# Interface changes in an antibody Fv against an Entamoeba histidine triad protein

The starting design is an antibody Fv modelled against the histidine triad nucleotide-binding protein of *Entamoeba histolytica*. All structures and binding outcomes described here are computed predictions, not measurements.

Target sequence: MADSCIFCKIAQKQIPSTIVYEDDEIFAFKDINPIAPIHILVIPKQHIASLNEITEENEAFIGKVLYKVSLIGKKECPEGYRVVNNIGEDAGQTVKHIHFHILGGKKLAWDKL

Starting design: VH: QVQLVQSGAEVKKPGASVKVSCKAFGYTLSNYTIHWVRQAPGQGLEWVGWIRPSNGVTNYAQKFQGRVTMTRDTSISTAYMELSRLRSDDTAVYYCARNNGEIGIAEIWGQGTMVTVSS VL: DIQMTQSPSSVSASVGDRVTIACRASESIDGFLNWYQQRPGKAPQLLIYAAKLLQSGVPSRFSGSGSGTDFTLTINSLQPEDFATYYCQQNKNGPWTFGGGTKLEIK

Backbone model:
Amino acid sequence: MADSCIFCKIAQKQIPSTIVYEDDEIFAFKDINPIAPIHILVIPKQHIASLNEITEENEAFIGKVLYKVSLIGKKECPEGYRVVNNIGEDAGQTVKHIHFHILGGKKLAWDKL
Amino acid sequence: QVQLVQSGAEVKKPGASVKVSCKAFGYTLSNYTIHWVRQAPGQGLEWVGWIRPSNGVTNYAQKFQGRVTMTRDTSISTAYMELSRLRSDDTAVYYCARNNGEIGIAEIWGQGTMVTVSS
Amino acid sequence: DIQMTQSPSSVSASVGDRVTIACRASESIDGFLNWYQQRPGKAPQLLIYAAKLLQSGVPSRFSGSGSGTDFTLTINSLQPEDFATYYCQQNKNGPWTFGGGTKLEIK
Repeated sequence: MADSCIFCKIAQKQIPSTIVYEDDEIFAFKDINPIAPIHILVIPKQHIASLNEITEENEAFIGKVLYKVSLIGKKECPEGYRVVNNIGEDAGQTVKHIHFHILGGKKLAWDKL
Repeated sequence: QVQLVQSGAEVKKPGASVKVSCKAFGYTLSNYTIHWVRQAPGQGLEWVGWIRPSNGVTNYAQKFQGRVTMTRDTSISTAYMELSRLRSDDTAVYYCARNNGEIGIAEIWGQGTMVTVSS
Repeated sequence: DIQMTQSPSSVSASVGDRVTIACRASESIDGFLNWYQQRPGKAPQLLIYAAKLLQSGVPSRFSGSGSGTDFTLTINSLQPEDFATYYCQQNKNGPWTFGGGTKLEIK
């Protein structure tokens, strides 16, 4: 079903990644072209194309994912971090699988959006 | 379709600079990383660096640090590579290539720009 | 930097032959290994990524194998259009590095 999805392949370890954290529900790995000293991608192992696909039936699951994002962010960036989720072409989403960017390890300017 | 189209061949004297352009068609330039790779005549491929066009973040091979500048103008969907203080061993075909920044797979390549440095 | 060593530097073969090309990394790159084909006068084209996954549109006669430090590209039943130079490339760490290339000559 999600055999063409690159992030599904990463979560299934068909495509290599530098793993930061993994459990039964989520997979976190380093961005290969980082824009900050810490740049981690956190994905659900379940294939969901974007936040636009979330319904009342799975809203609690996204809460679990965001909780794990916070645990990873606190551990990796104790001085603070930015969480980014891009939806759609205008926002720069190129992989149709929900992913949260954790950015940190330096001061992050607000005027660089 | 998706493609990268590069500027034409350049002939330069040692000590000059060259600026090669790479125009994106069929996709949004700022959504993907652009790599620059060169190939001297009869030689293999050598990575020069990358730029993330969304915010201008760059990473250069140590060999080129201080001589290369990568920029972009997203309003015209174009990335640039400028190499200064040219010498004869900079003679090469310079390619731009697009990859998905999250996973680093270079699927789309420009046609190449020959830069010749001769006295 | 991670050094990539290809062998052989060139190979001459006939249509229908099976050809293998080796690539060795100076340290483990897990499966962060890509293969490119470059036909004379053309830009490189991606053949295989993640050591063994075929890029869309690549004929099934191409295959990749290996992990860690030792990798192989195999072309089964060589065709005239396979005349080209082949490069391996690691993308585990920046700077990305390429093998020196293997020129495949068709008899």

Residues are numbered sequentially along each chain, not by an antibody scheme.

The Fv sits mainly on target loops. In CDR-H1, heavy T28 and N31 hydrogen-bond to target E89, while heavy Y32 rests on target T94. Heavy W50, R52 and N99 gather around target N33, and heavy R52 forms a salt bridge with target D31. CDR-H3 reaches target I6, F7 and L41, and the light chain covers target I15, P16, S17 and I32.

## Heavy T33P + G101E

Heavy T33P + G101E comes out behind the starting design in the prediction. Both original residues only graze target N33. Proline restricts the backbone and glutamate adds bulk and charge, but the candidate cannot be placed reliably, so contacts offer no explanation.

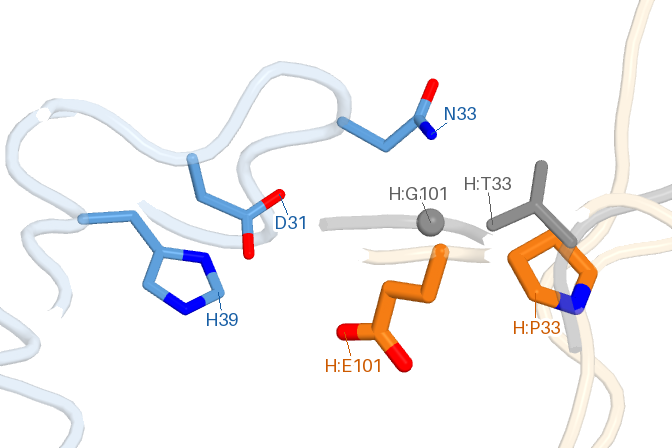
Heavy G101E + T33P near target D31, N33 and H39, with old side chains in gray, new ones in orange and target residues in blue. These views use one predicted model apiece and draw its polar contacts as dashes; a bond that most other predictions lack is treated as absent in the text.

## Heavy T33P + light N91Y

Heavy T33P + light N91Y is predicted to be deleterious. Both marginal contacts become fuller, the proline against target N33 and the tyrosine against target I32. However, CDR-H2 loses some packing on target N33 and I35, and light Y49 loses its hydrogen bond to target K9, which may outweigh the gains.

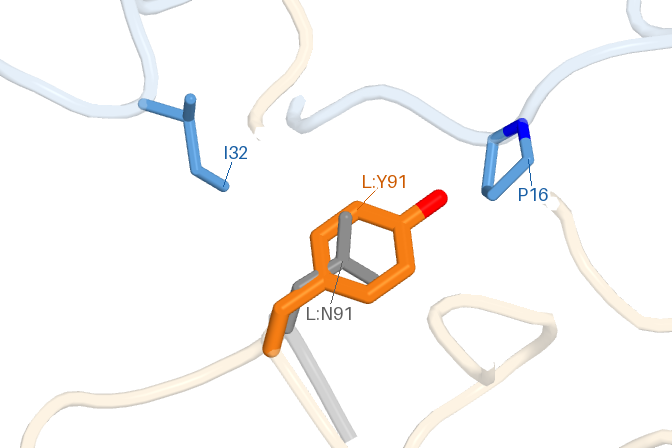
Light N91Y beside target P16 and I32.

## Heavy T28K + N31G + G101F

The prediction puts heavy T28K + N31G + G101F far behind. The changes replace both residues that hydrogen-bond to target E89 and put a large ring where CDR-H3 had glycine. No dependable pose emerges, and the cost cannot be assigned to any one change.

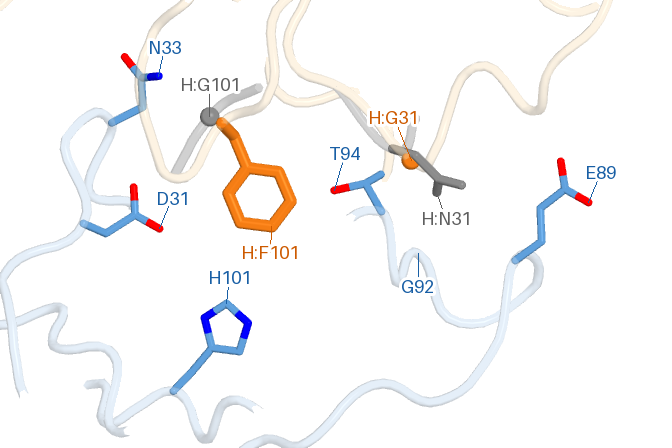
Heavy G101F + N31G with target D31, N33, E89, G92 and T94.

## Heavy T33P + G101E + light N93D

Heavy T33P + G101E + light N93D comes out behind in the prediction. Neither the proline nor the aspartate holds a target contact. Heavy E101 bonds through its backbone to target N33 but brings negative charge near target D31, whose salt bridge with heavy R52 disappears. Poorer electrostatics in this pose is a plausible cause.

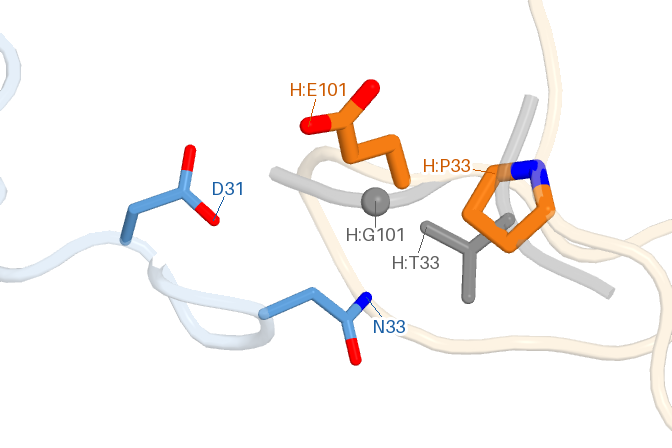
Heavy G101E + T33P beside target D31 and N33.

## Heavy N100F + G101D

For heavy N100F + G101D, the predicted effect is deleterious. Phenylalanine gives a previously unengaged position contact with target I6, T94 and V95, and the aspartate backbone bonds to target N33. Yet heavy R52 loses its salt bridge and heavy W50 leaves target N33, suggesting that the added packing does not repay the disturbance nearby.

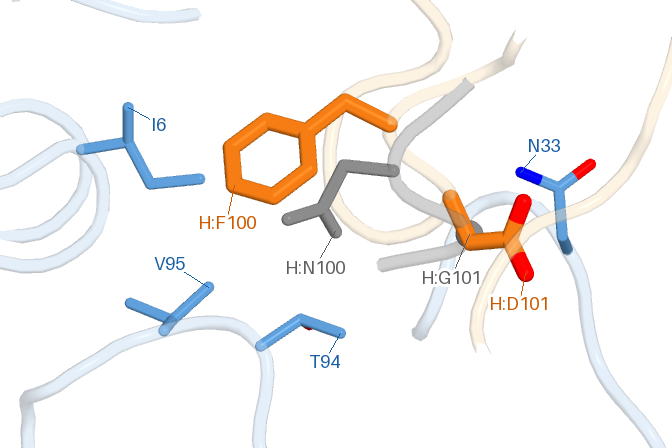
Heavy N100F + G101D among target I6, N33, T94 and V95.

## Light G31L + F32V

Light G31L + F32V falls far behind in the prediction. Light G31 originally just brushes target P16, whereas light F32 spreads across target P16, S17 and I32. Valine probably cannot cover the same surface, and leucine may crowd the loop, but there is no reliable pose to check either idea.

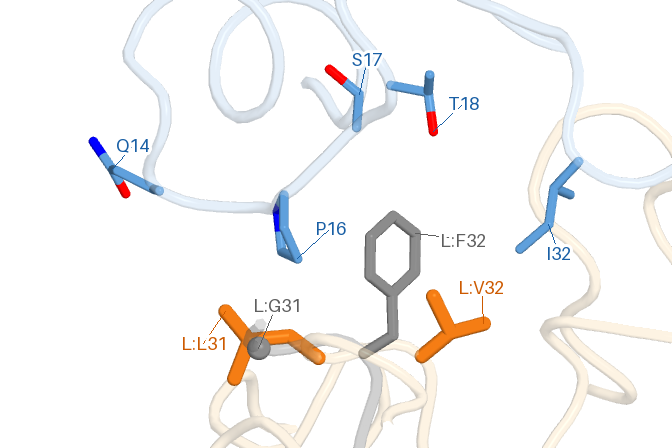
Light F32V + G31L with target Q14, P16, S17, T18 and I32.

## Heavy E102N + light L53H

Heavy E102N + light L53H is predicted to be deleterious. Asparagine turns a like-charge approach to target D31 into a hydrogen bond, but no longer reaches target F7. Histidine trades packing on target I15 for contact with target Q14, including a bond to its backbone. The lost nonpolar contacts may matter more than the new polar ones.

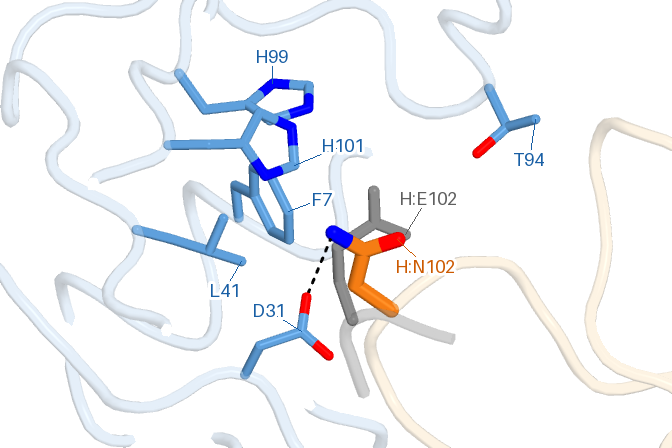
Heavy E102N among target F7, D31, L41, H99 and H101.

## Heavy T28Y + N31L + N100V

With heavy T28Y + N31L + N100V, the candidate comes out behind in the prediction. Tyrosine and leucine lie against target E89 without the former hydrogen bonds, though tyrosine gains one to target D90. Valine scarcely reaches target I6, and heavy W50 replaces heavy N99 in bonding to target N33. This rearranged polar network may suit the target less well.

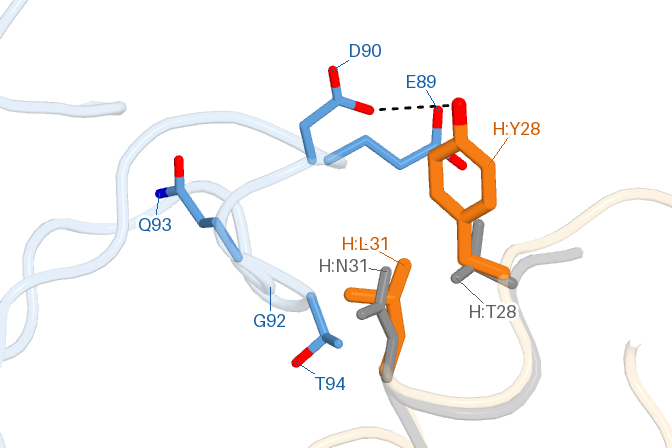
Heavy N31L + T28Y along target E89, D90, G92 and T94.

## Heavy N31D

Heavy N31D alone is predicted to be strongly deleterious. The asparagine bonds to the backbone of target E89 and lies against target G92 and T94; the aspartate candidate has no trustworthy pose. Aspartate is similar in shape, so the likely problem is its charge near target E89, its lack of a side-chain hydrogen-bond donor, or both.

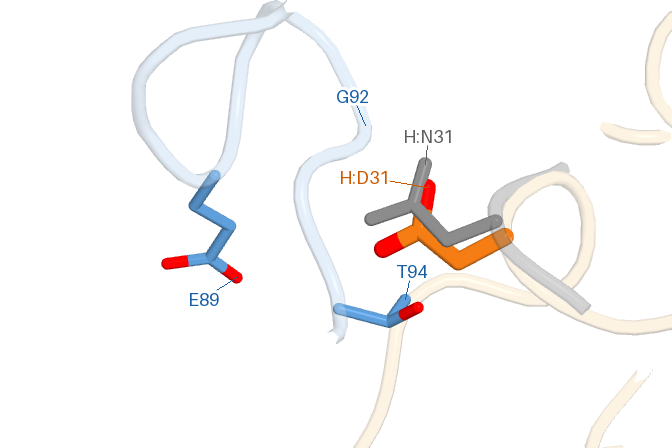
Heavy N31D beside target E89, G92 and T94.

## Heavy Y32L + E102R + light A50I

Heavy Y32L + E102R + light A50I comes out far behind in the prediction. The original residues meet target T94, target F7 and L41, and target I15, respectively. Arginine might seem a natural partner for target D31, but this candidate cannot be positioned with confidence, and the effect of reversing the charge is not isolated.

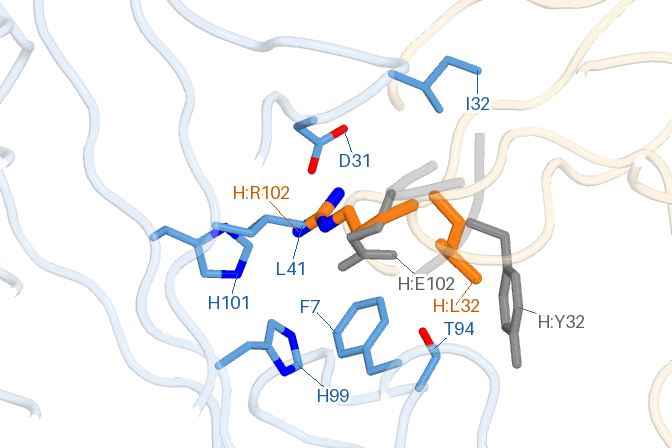
Heavy E102R + Y32L with target F7, D31, I32, L41 and T94.

## Heavy N31D + N99T

The prediction places heavy N31D + N99T behind the working design, which is still the starting Fv. The aspartate keeps only target T94, heavy T28 loses its bond to target E89, and threonine fails to preserve the bond to target N33. This again suggests that an acid suits heavy position 31 poorly, although the contacts do not explain why the setback is smaller than with heavy N31D alone.

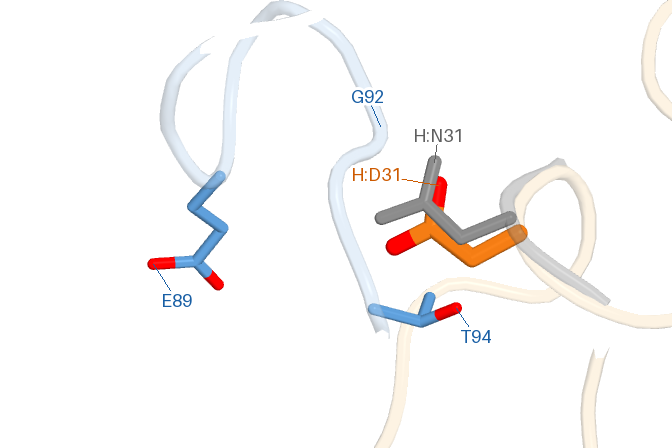
Heavy N31D shown with target E89, G92 and T94.

## Heavy N99Q + N100I + G101E

Heavy N99Q + N100I + G101E comes out ahead in the prediction and becomes the working design. Glutamine preserves the hydrogen bond to target N33, isoleucine makes no lasting target contact, and light F32 loses its contact with target I32. Heavy E101 now rests on target V95, and the heavy R52 salt bridge survives. Since heavy G101E also appears in candidates that fall behind, its value probably depends on the surrounding residues, and the gain belongs to the combination.

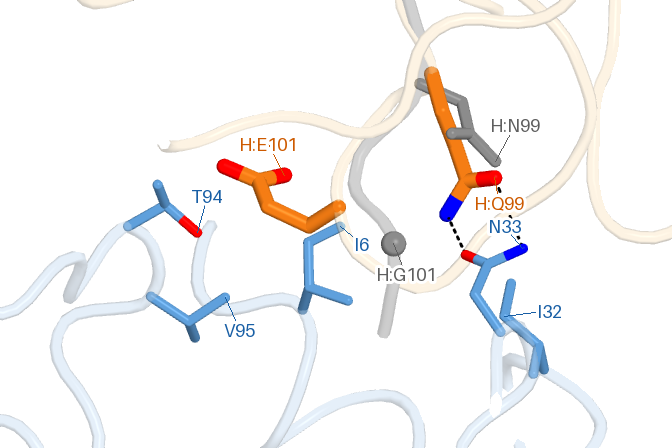
Heavy G101E + N99Q near target N33, T94 and V95, with the old binder superimposed on the new pose.

## Heavy A106L

Added to the working design, heavy A106L is predicted to be beneficial and is carried forward. Neither alanine nor leucine steadily touches the target, so contacts do not explain the gain. The larger side chain may support CDR-H3 from within the Fv.

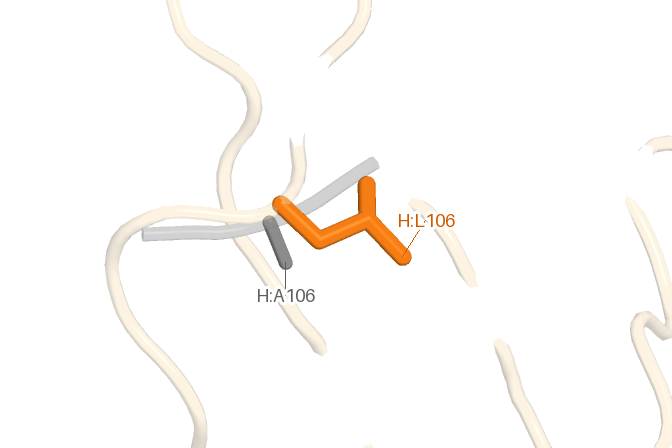
Heavy A106L, with no target residue near enough to be drawn.

## Light N91Y + P95R

Light N91Y + P95R comes out ahead in the prediction, and both changes join the working design. Tyrosine lies against target I32, which asparagine only grazes, while light position 95 stays off the target and light L53 loses contact with target I15. Aromatic cover plausibly suits the isoleucine. However, light N91Y makes the same contact in the deleterious pairing with heavy T33P, so it cannot take sole credit.

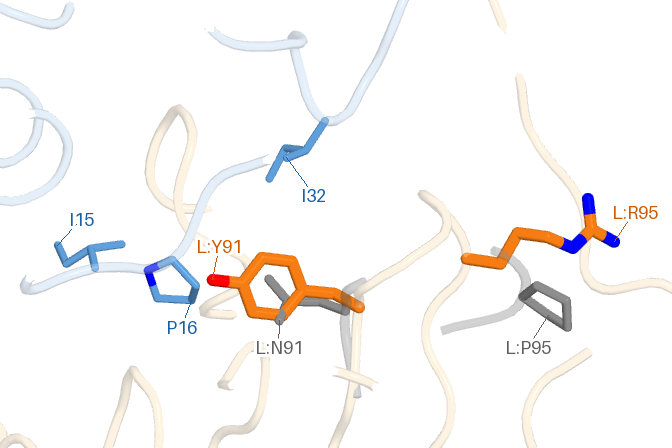
Light N91Y + P95R with target I15, P16 and I32.

## Heavy I103Y

Heavy I103Y is predicted to be deleterious and is not retained. In the working design, the isoleucine rests on target I15. Tyrosine keeps that contact, adds target I6 and hydrogen-bonds to target K9. Meanwhile, light Y49 loses its own bond to that lysine, and heavy E102 shifts from target L41 toward target I6, I10 and I32. The ring appears to gain contacts by unsettling its neighbours.

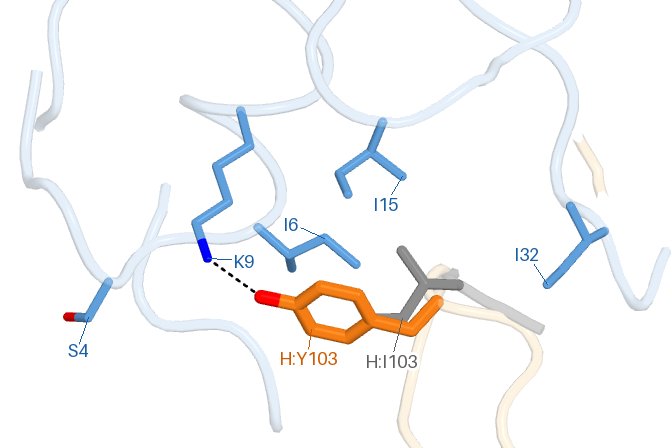
Heavy I103Y among target I6, K9, I15 and I32.

## The resulting design and what the target favors

The best design carries heavy N99Q + N100I + G101E + A106L and light N91Y + P95R. It comes out far ahead of the start in the prediction, with a confidently modelled interface.

Final design: VH: QVQLVQSGAEVKKPGASVKVSCKAFGYTLSNYTIHWVRQAPGQGLEWVGWIRPSNGVTNYAQKFQGRVTMTRDTSISTAYMELSRLRSDDTAVYYCARQIEEIGILEIWGQGTMVTVSS VL: DIQMTQSPSSVSASVGDRVTIACRASESIDGFLNWYQQRPGKAPQLLIYAAKLLQSGVPSRFSGSGSGTDFTLTINSLQPEDFATYYCQQYKNGRWTFGGGTKLEIK

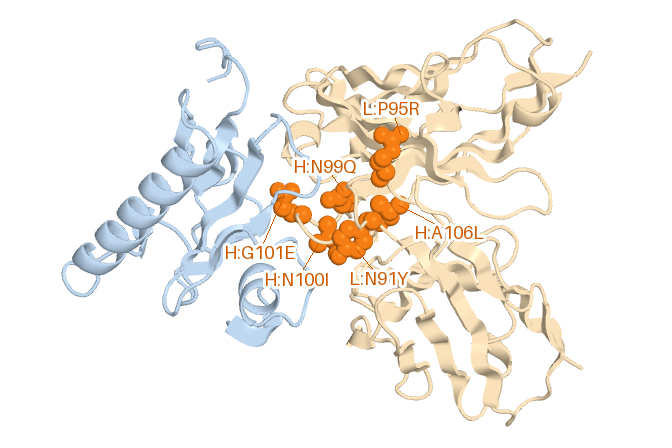
The whole final complex, with the target in pale blue, the binder in pale orange and side chains that differ from the start as orange spheres.

The predictions favor a preserved polar centre: heavy R52 paired with target D31, and heavy W50 and an amide at heavy position 99 engaging target N33. Near target E89, they favor small, neutral polar residues, heavy T28 and N31. Around the centre, they favor side chains that cover nonpolar surface: glutamates at heavy 101 and 102 reaching target V95, F7 and L41, heavy I103 and light Y49 and A50 on target I15, and aromatic rings at light 32 and 91 on target P16 and I32. Leucine at heavy 106 is favored without touching the target.

The clearest things to avoid are aspartate at heavy 31 and tyrosine at heavy 103, each predicted to be deleterious alone; preferences drawn from combined changes are less certain. More broadly, the predictions favor new contacts that leave the existing bonds to the side chains of target K9, D31, N33 and E89 in place.